Student: The target is a DUF3854 domain-containing protein from Bacillaceae: MGSGYLNRYGLRCHTFSSAKKPEGTGSGNPAPIHVAVPTSKLKEWKEGVSLKARTVWLSEGPLKCDIASDCIGKLYNPLEIDDIGDIFLALPGAGAWRLALPVLKEMGVEQVNICFDADAVSNVYVKKHLMECAKGLKEEGYRANLVLWNEDEAKGIDDLFIKNRLPHIKKLF

The starting design is a 69-residue minibinder: MIIEQWLEATQVVDDIEENIKLLKDKKTRKRFKEISKFLKDLEKSDDPMIKVLAKHGLKGVKKVEKKSR

Predicted complex (target, then binder):
């Protein structure tokens, strides 16, 4: 899998190694954010066609999010998928949450599952970004949930899903 | 919403832990006491995830109390 490919929304995505700061851009364009879409939906996607989703998950790490996205259909009732969400926006880090905003708007998102790693509620630095992200999403008019699970079960949401366990999705606002 | 309140409350605690001199302000001391009570009440919740959040917040409260001695 190569660096810097376009996602299903026509946005350029970064791989693990592509977080380098743009040189000489001056354009003010934000770095693309990776959009993880279930493999079954990826097969039907046409490049340049905007995908819509009512609910998306906001997390970190493109590979983690690809895995987690593919797990949703196996874990949740198909009739609930629109409300649960099966698309993940993969941030390069919790502090970069603003990069998701143009993607959320383009996709017509109404609700965001904030899904950082399990230690986000106990790690001071991550929790500060979580709070700032929540405030920003509220200001932009989104509904939001906080995704929680026991750190002892898994560190990342992908590891939790692989074990066939579900997180707690708690209303934030 | 309770989790949003928890986020806001624990951010105040974290800010005080980072800069303990904030406790010289009377309003800040009052807010810290209110937050401590709020978190202790949350620990009694029937919701196991709310209890976990309360415990994380109370760990921060204890760190502030230790630094303020």
């Amino acid at each position: 899998m190569g660096s810097g490919y376009l996602n299903r929304y026509g946005l350029r995505c970064h791989t693990f190694s592509s977080a380098k700061k743009p040189e000489g851009t001056g354009s003010g364009n934000p770095a693309p954010i990776h959009v993880a879409v279930p493999t079954s939906k990826l097969k039907e996607w046409k490049e340049g066609v905007s995908l819509k989703a009512r609910t998306v998950w906001l997390s970190e790490g493109p590979l983690k999010c690809d895995i987690a996205s593919d797990c949703i259909g196996k874990l949740y009732n198909p009739l609930e998928i629109d409300d649960i969400g099966d698309i993940f926006l993969a941030l390069p880090g919790a502090g970069a949450w603003r990069l998701a905003l143009p993607v959320l708007k383009e996709m017509g998102v109404e609700q965001v599952n904030i899904c950082f790693d399990a230690d986000a509620v106990s790690n001071v630095y991550v929790k500060k970004h979580l709070m700032e992200c929540a405030k920003g999403l509220k200001e932009e008019g989104y509904r939001a949930n906080l995704v929680l699970w026991n750190e002892d079960e898994a560190k990342g949401i992908d590891d939790l899903f692989i074990k066939n366990r579900l997180p707690h999705i708690k209303k934030l606002f | 919403m309770i989790i949003e309140q928890w986020l806001e409350a624990t951010q105040v605690v974290d800010d005080i832990e980072e800069n303990i001199k904030l406790l010289k302000d009377k309003k800040t001391r009052k807010r810290f006491k209110e937050i401590s009570k709020f978190l202790k009440d949350l620990e009694k919740s029937d919701d196991p995830m709310i209890k976990v959040l309360a415990k994380h917040g109370l760990k921060g409260v204890k760190k502030v109390e230790k630094k303020s001695r």

How does it sit?

Tutor: All structures and binding changes here are computed predictions, with no measurement to confirm them. The binder's first helix lays Ile3, Trp6 and Leu7 against a hydrophobic target patch including Val121, Leu130, Leu146 and Leu172. Its fourth helix puts Met49 and Leu53 on target Leu148. Binder Asp14 and Asp47 form salt bridges with target Lys127 and Lys170. Mutations are always in the binder, and the residues they touch are the target's.

Student: Take Ile3→Glu with Leu53→Tyr. Ile3 packs against Leu146, Lys170 and Leu172, and Leu53 against Val121 and Leu148. Does this variant gain or lose affinity?

Tutor: It is predicted to lose a great deal, and no reliable pose emerges. Burying a charge among leucines is probably costly, and tyrosine may crowd its site.

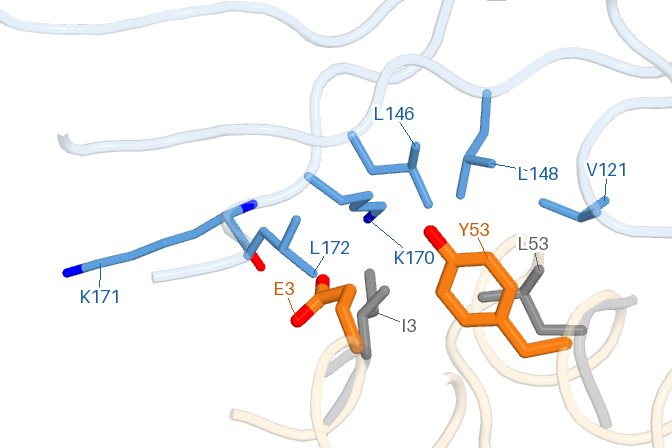
Ile3→Glu and Leu53→Tyr overlaid on the earlier pose near target Leu146, Leu148 and Leu172, with old side chains gray, new ones orange and target residues blue. Throughout, dashed lines are the polar contacts of just the one model drawn; some don't hold up in repeat predictions, and the text doesn't count them.

Student: Met1 lies on Lys171 and Leu172, Glu8 grazes Met131, and Asp47 pairs with Lys170. Will Met1→His, Glu8→Lys and Asp47→Glu let the binder engage more strongly?

Tutor: No, far less strongly in the prediction. Glu47 keeps the salt bridge, but His1 leaves Leu172 and binder Trp6 leaves Lys127. Lys8 may also be unwelcome near this lysine-rich surface.

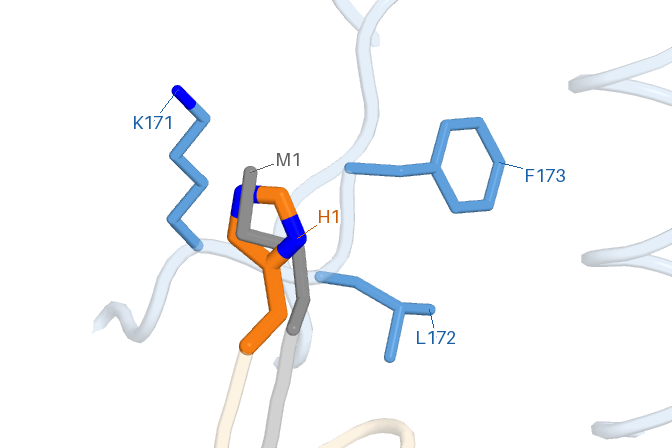
Met1→His beside target Lys171, Leu172 and Phe173.

Student: Leu7 rests on Leu130 and Leu172, and Gln11 on Met131. Does the Leu7→Phe, Gln11→Met variant hold on more tightly?

Tutor: Seemingly not; its modelled grip loosens sharply, leaving no trustworthy pose. Both replacements are hydrophobic, so shape may be the trouble, perhaps a ring too bulky for position 7.

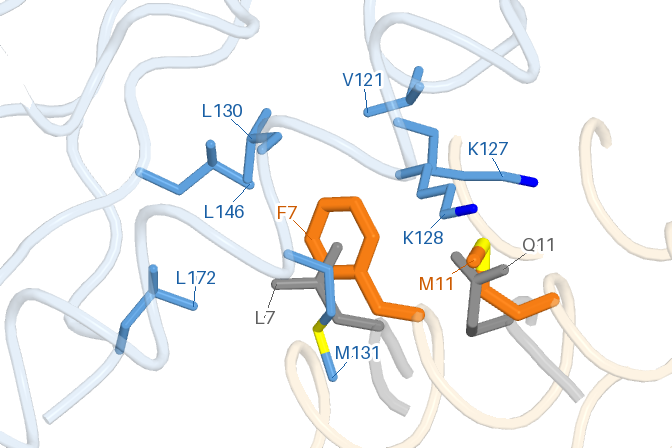
Leu7→Phe and Gln11→Met near target Leu130, Met131 and Leu172.

Student: Next come Met1→Gly, Glu17→Leu and Met49→Ile. Met1 touches Lys171 and Leu172, Glu17 has no steady partner, and Met49 touches Leu148 and His168. What happens to affinity?

Tutor: Predicted affinity falls. Ile49 keeps both partners and Leu17 finds none, while Gly1 only brushes Leu172 and binder Leu53 leaves Leu148. A looser N-terminus might contribute.

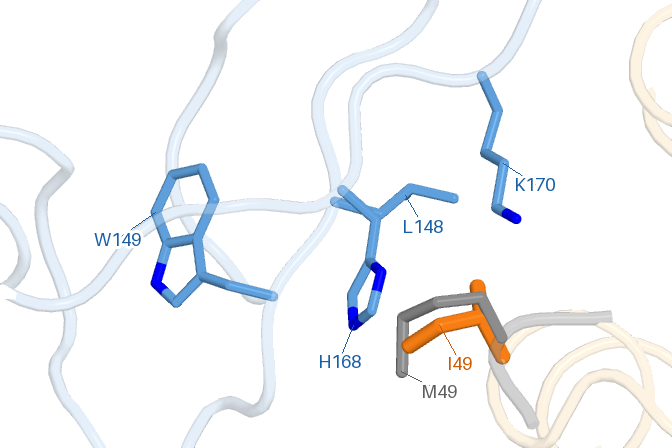
Met49→Ile among target Leu148, Trp149, His168 and Lys170.

Student: Suppose Met49→Ile, at that same site, comes with Gln11→Leu, where glutamine touches Met131. Is engagement stronger?

Tutor: No, it is computed to be weaker. Leu11 reaches Lys127, Lys128 and Met131, but Ile49 trades Leu148 for Lys170, and binder Leu7, Leu53 and His56 each lose a partner. The binder may sit differently, and neither mutation can be blamed alone.

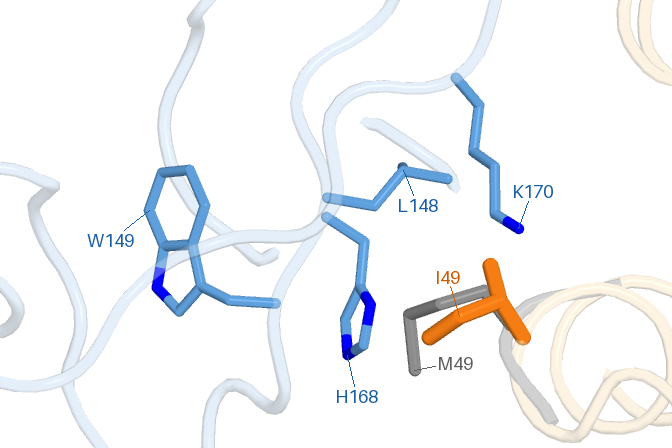
Met49→Ile with target Leu148, Trp149, His168 and Lys170.

Student: What of Met1→Ala, Glu8→Ile and Asp47→Lys? The originals touch Lys171 and Leu172, skim Met131, and pair with Lys170, respectively. Is the hold tighter?

Tutor: Seemingly not; the predicted hold is far looser, with no dependable pose. Lys47 would face Lys170, plausibly turning attraction into repulsion.

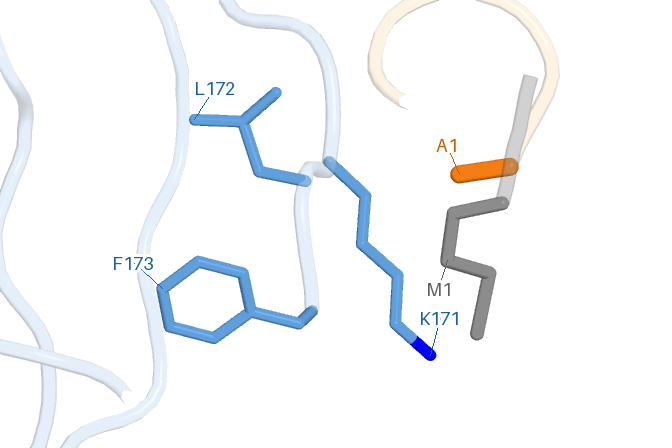
Met1→Ala beside target Lys171, Leu172 and Phe173.

Student: Trp6 covers Val121 and Lys127, and His56 meets Ser122. Do Trp6→Tyr and Asn in place of histidine, His56→Asn, raise or lower affinity?

Tutor: They lower it in the model. Neither new residue keeps steady contact, and binder Leu7 shifts from Leu130 and Leu172 toward Val121 and Lys127. Tryptophan's broad ring probably fills space that tyrosine cannot.

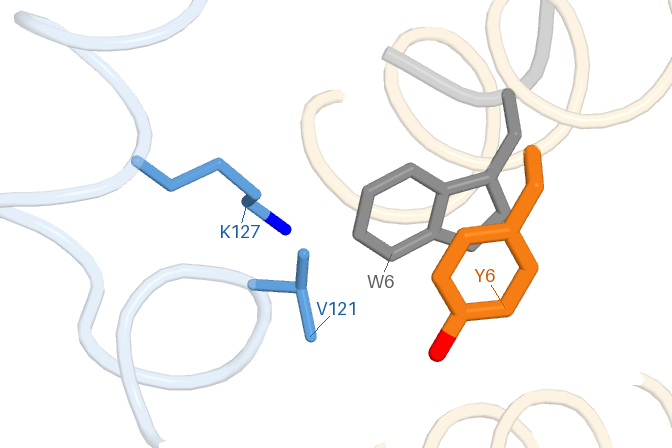
Trp6→Tyr near target Val121 and Lys127.

Student: Now Met1→Ser, Arg31→Val and His56→Ile. Met1 lies on Lys171 and Leu172, Arg31 has no lasting contact, and His56 meets Ser122. Will the binder engage more strongly?

Tutor: Yes, more strongly by prediction, and this becomes the working design. Ser1 hydrogen-bonds to the backbone of Leu172, Val31 packs against the target's Tyr9 and Leu11, and Ile56 grazes Val121 and Ser122. The new hydrogen bond and hydrophobic patch could both help, though their shares are unknown.

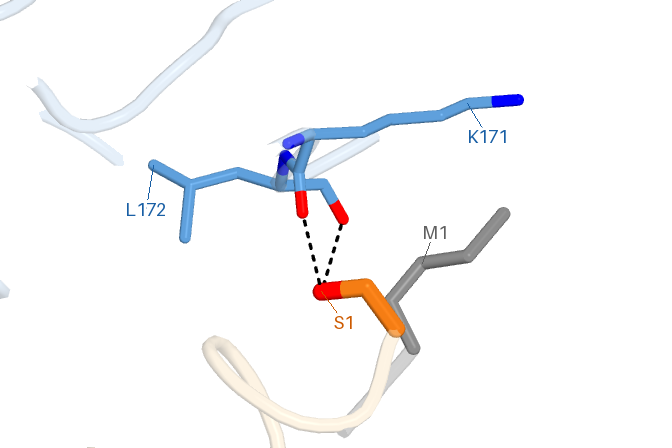
Met1→Ser by target Lys171 and Leu172, with the old binder overlaid on the new pose.

Student: From there, take Gln11→Leu and Val52→Tyr. Gln11 touches Met131, while Val52 touches nothing steadily. Does the grip tighten?

Tutor: Seemingly yes, in the model, and both mutations join the working design. Leu11 spreads over Met131 and, presumably, the greasy stems of Lys127 and Lys128. Tyr52 reaches Asn150 and hydrogen-bonds to the backbone of Glu151. Binder Glu8 and Asp15 gain salt bridges with target Arg8 and Lys128. Since Leu11 also appeared in a variant predicted to be weaker, its company seems to matter.

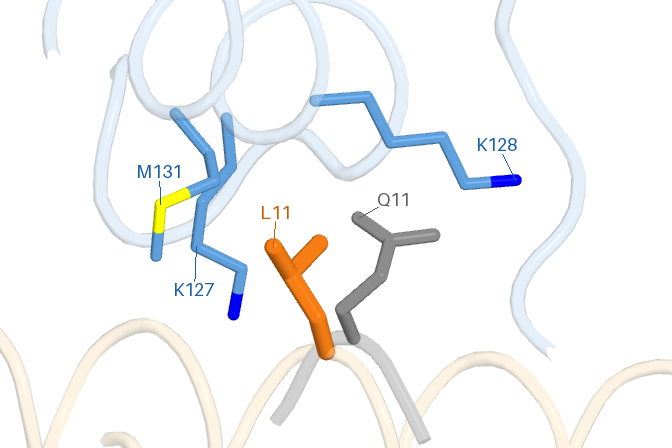
Gln11→Leu against target Lys127, Lys128 and Met131.

Student: Glu4 pairs with Lys138, and Asp15 with Lys128. Is affinity gained or lost with Glu4→Lys and Asp15→Asn?

Tutor: It is predicted to be lost. Lys4 lies against Met131 and Phe173, but both salt bridges go, as does binder Glu8's with target Arg8. A more positive helix probably suits this basic surface poorly.

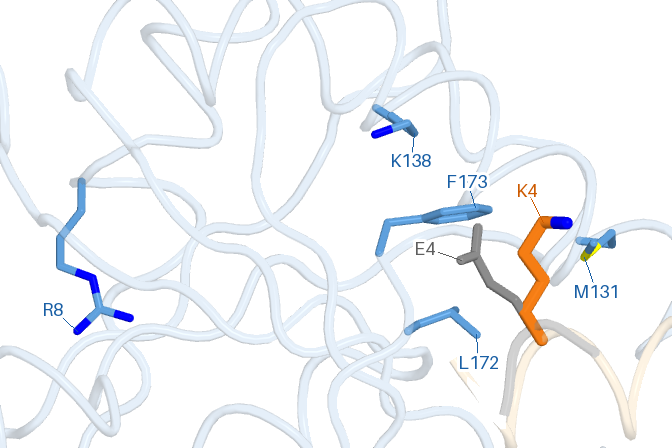
Glu4→Lys amid target Met131, Lys138 and Phe173.

Student: Ser1 bonds to Leu172's backbone, Asp14 touches Val124 and pairs with Lys127, and Ile35 rests on target Tyr9. Will Ser1→Asp, Asp14→Trp and Ile35→Val strengthen engagement?

Tutor: No, the computed engagement is much weaker. Val35 keeps Tyr9, and Trp14 lies on Val124 and Lys128, but the hydrogen bond and salt bridge both vanish. Added bulk apparently doesn't make up for them.

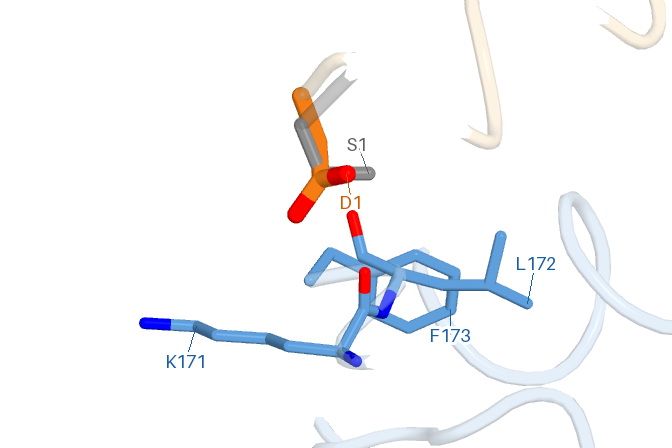
Ser1→Asp beside target Lys171, Leu172 and Phe173.

Student: Gln5 leans on target Arg8, and Asp41 has no steady partner. Do Gln5→Glu and Asp41→Glu give a tighter hold?

Tutor: Seemingly not; the modelled grip stays similar, so the working design stands. Neither glutamate makes lasting contact, suggesting that Gln5's contact matters little.

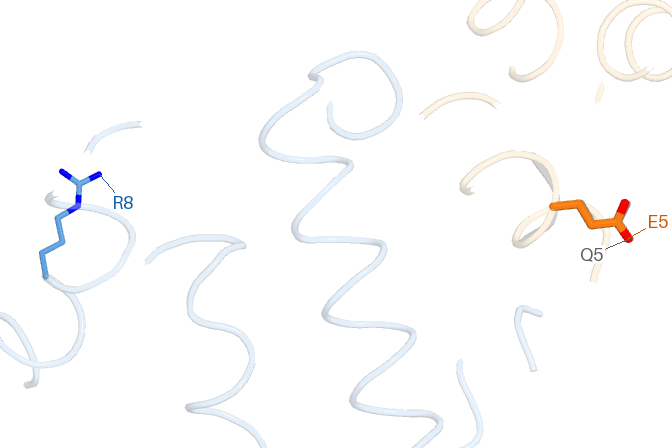
Gln5→Glu near target Arg8.

Student: Consider Glu4→Asp, Val31→Leu and Tyr52→His. Glu4 pairs with Lys138, Val31 touches the target's Tyr9 and Leu11, and Tyr52 holds Asn150 and Glu151. Which way does affinity go?

Tutor: Steeply down, in the prediction. Asp4 loses the bridge and only skims Met131 and Leu172, Leu31 loses contact, and His52 grazes Asn150 without the hydrogen bond. Even chemically similar replacements seem to need the same reach and shape.

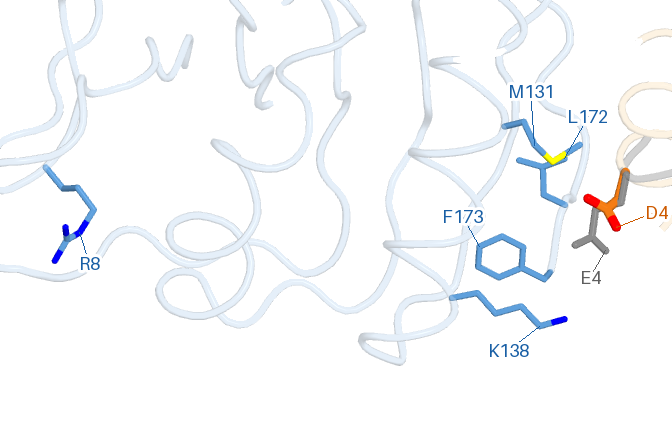
Glu4→Asp near target Met131, Lys138 and Leu172.

Student: And Glu4→Met, Lys37→Ser and Met49→Ile? Glu4 pairs with Lys138, Lys37 has no regular partner, and Met49 touches Leu148, Trp149 and His168. Is engagement stronger?

Tutor: Yes, it is predicted to be stronger, and all three enter the working design. Met4 packs against Met131 and Leu172, Ile49 keeps methionine's partners and adds Lys170, and Ser37 makes no steady contact. Hydrophobic packing may outweigh the lost salt bridge. Ile49 featured in earlier setbacks too, so its own contribution is unclear.

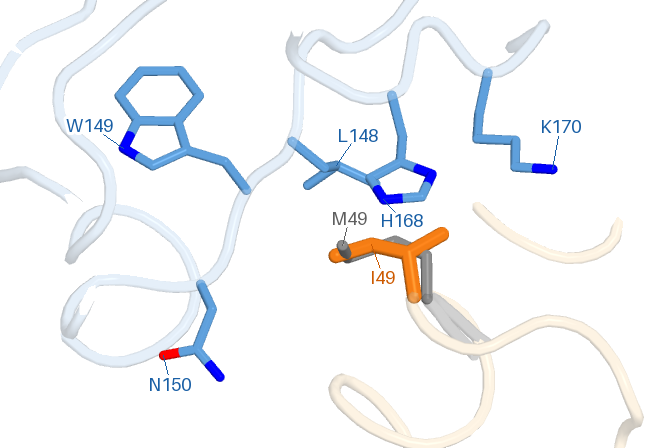
Met49→Ile among target Leu148, Trp149, His168 and Lys170.

Student: Glu8 now touches Met131, Ala9 nothing steadily, and Asp15 pairs with Lys128. Does a variant with Glu8→Asp, Ala9→Gly and Asp15→Asn hold on more tightly?

Tutor: Seemingly not; its predicted grip slackens greatly, and its placement is uncertain. Aspartate and glycine may destabilize the first helix, while asparagine lacks the charge to pair with Lys128.

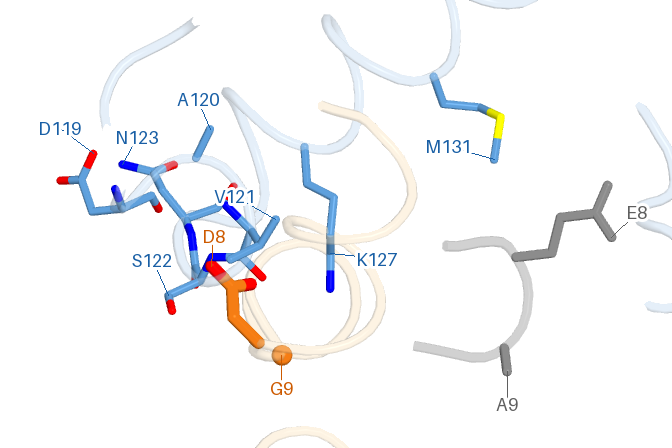
Glu8→Asp and Ala9→Gly overlaid on the earlier pose near target Lys127 and Met131.

Student: Thr10 hydrogen-bonds to Lys127, and Leu53 sits on Val121 and Leu148. Do Thr10→Asp and Leu53→Asn gain or lose affinity?

Tutor: They lose heavily in the model, which finds no convincing pose. Polar asparagine probably suits that hydrophobic site badly, though Asp10 may share the blame.

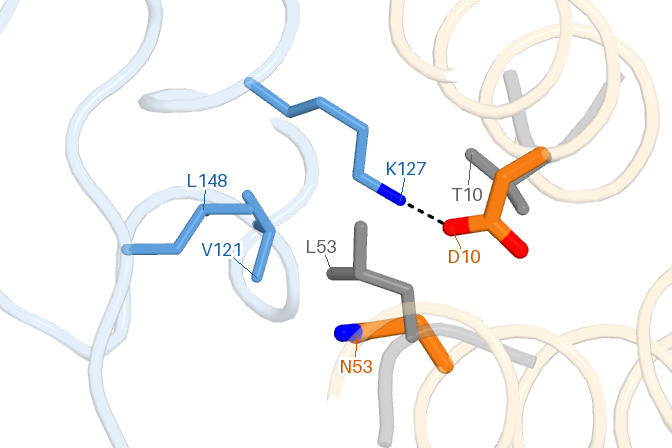
Leu53→Asn and Thr10→Asp near target Val121, Lys127 and Leu148.

Student: Binder Leu7 touches Lys127, Leu130 and Met131, binder Leu11 touches Lys127, Lys128 and Met131, and Ile56 grazes Val121 and Ser122. Will Leu7→Gln, Leu11→Arg and Ile56→Val engage more strongly?

Tutor: No, far less strongly by prediction, without a reliable pose. Glutamine likely spoils the hydrophobic packing, and arginine would bring positive charge up to the lysines.

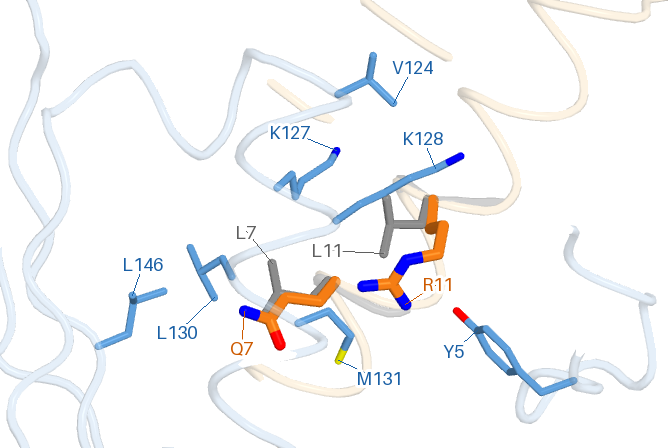
Leu7→Gln and Leu11→Arg overlaid on the earlier pose near target Lys127, Lys128, Leu130 and Met131.

Student: Which design comes out best overall?

Tutor: The one carrying Met1→Ser, Glu4→Met, Gln11→Leu, Arg31→Val, Lys37→Ser, Met49→Ile, Val52→Tyr and His56→Ile. It is predicted to bind far better than the start, with a confidently modelled interface: SIIMQWLEATLVVDDIEENIKLLKDKKTRKVFKEISSFLKDLEKSDDPIIKYLAKIGLKGVKKVEKKSR

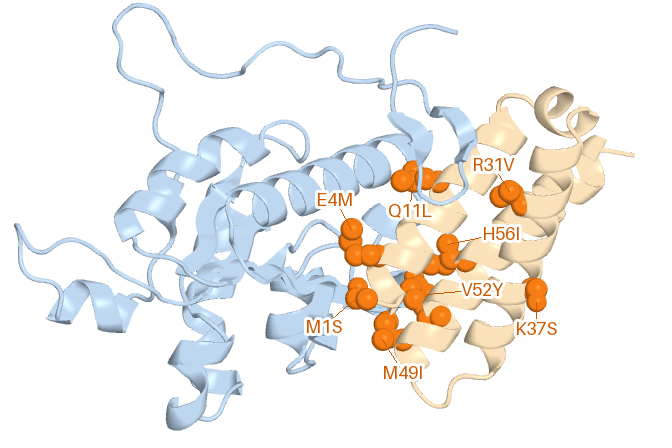
The final complex, with the target pale blue, the binder pale orange and side chains that differ from the start as orange spheres.

Student: So what does this target want from a binder?

Tutor: The predictions favor a well-fitted hydrophobic center, though mutations came in groups, so single preferences remain inferences. Binder Ile3, Met4, Trp6, Leu7 and Leu11 cover target Val121, Leu130, Met131, Leu146 and Leu172, while Ile49 and Leu53 cover Leu148. Around that, they favor binder Asp14, Asp15 and Asp47 facing target Lys127, Lys128 and Lys170, with Thr10 also bonding to Lys127. Ser1 and Tyr52 add hydrogen bonds to the target's backbone.

They disfavor polar or charged side chains at binder positions 3, 7 and 53, aromatic rings at 7 and 53, a smaller ring at 6 or 52, glycine in the first helix, and positive charges facing the target's lysines.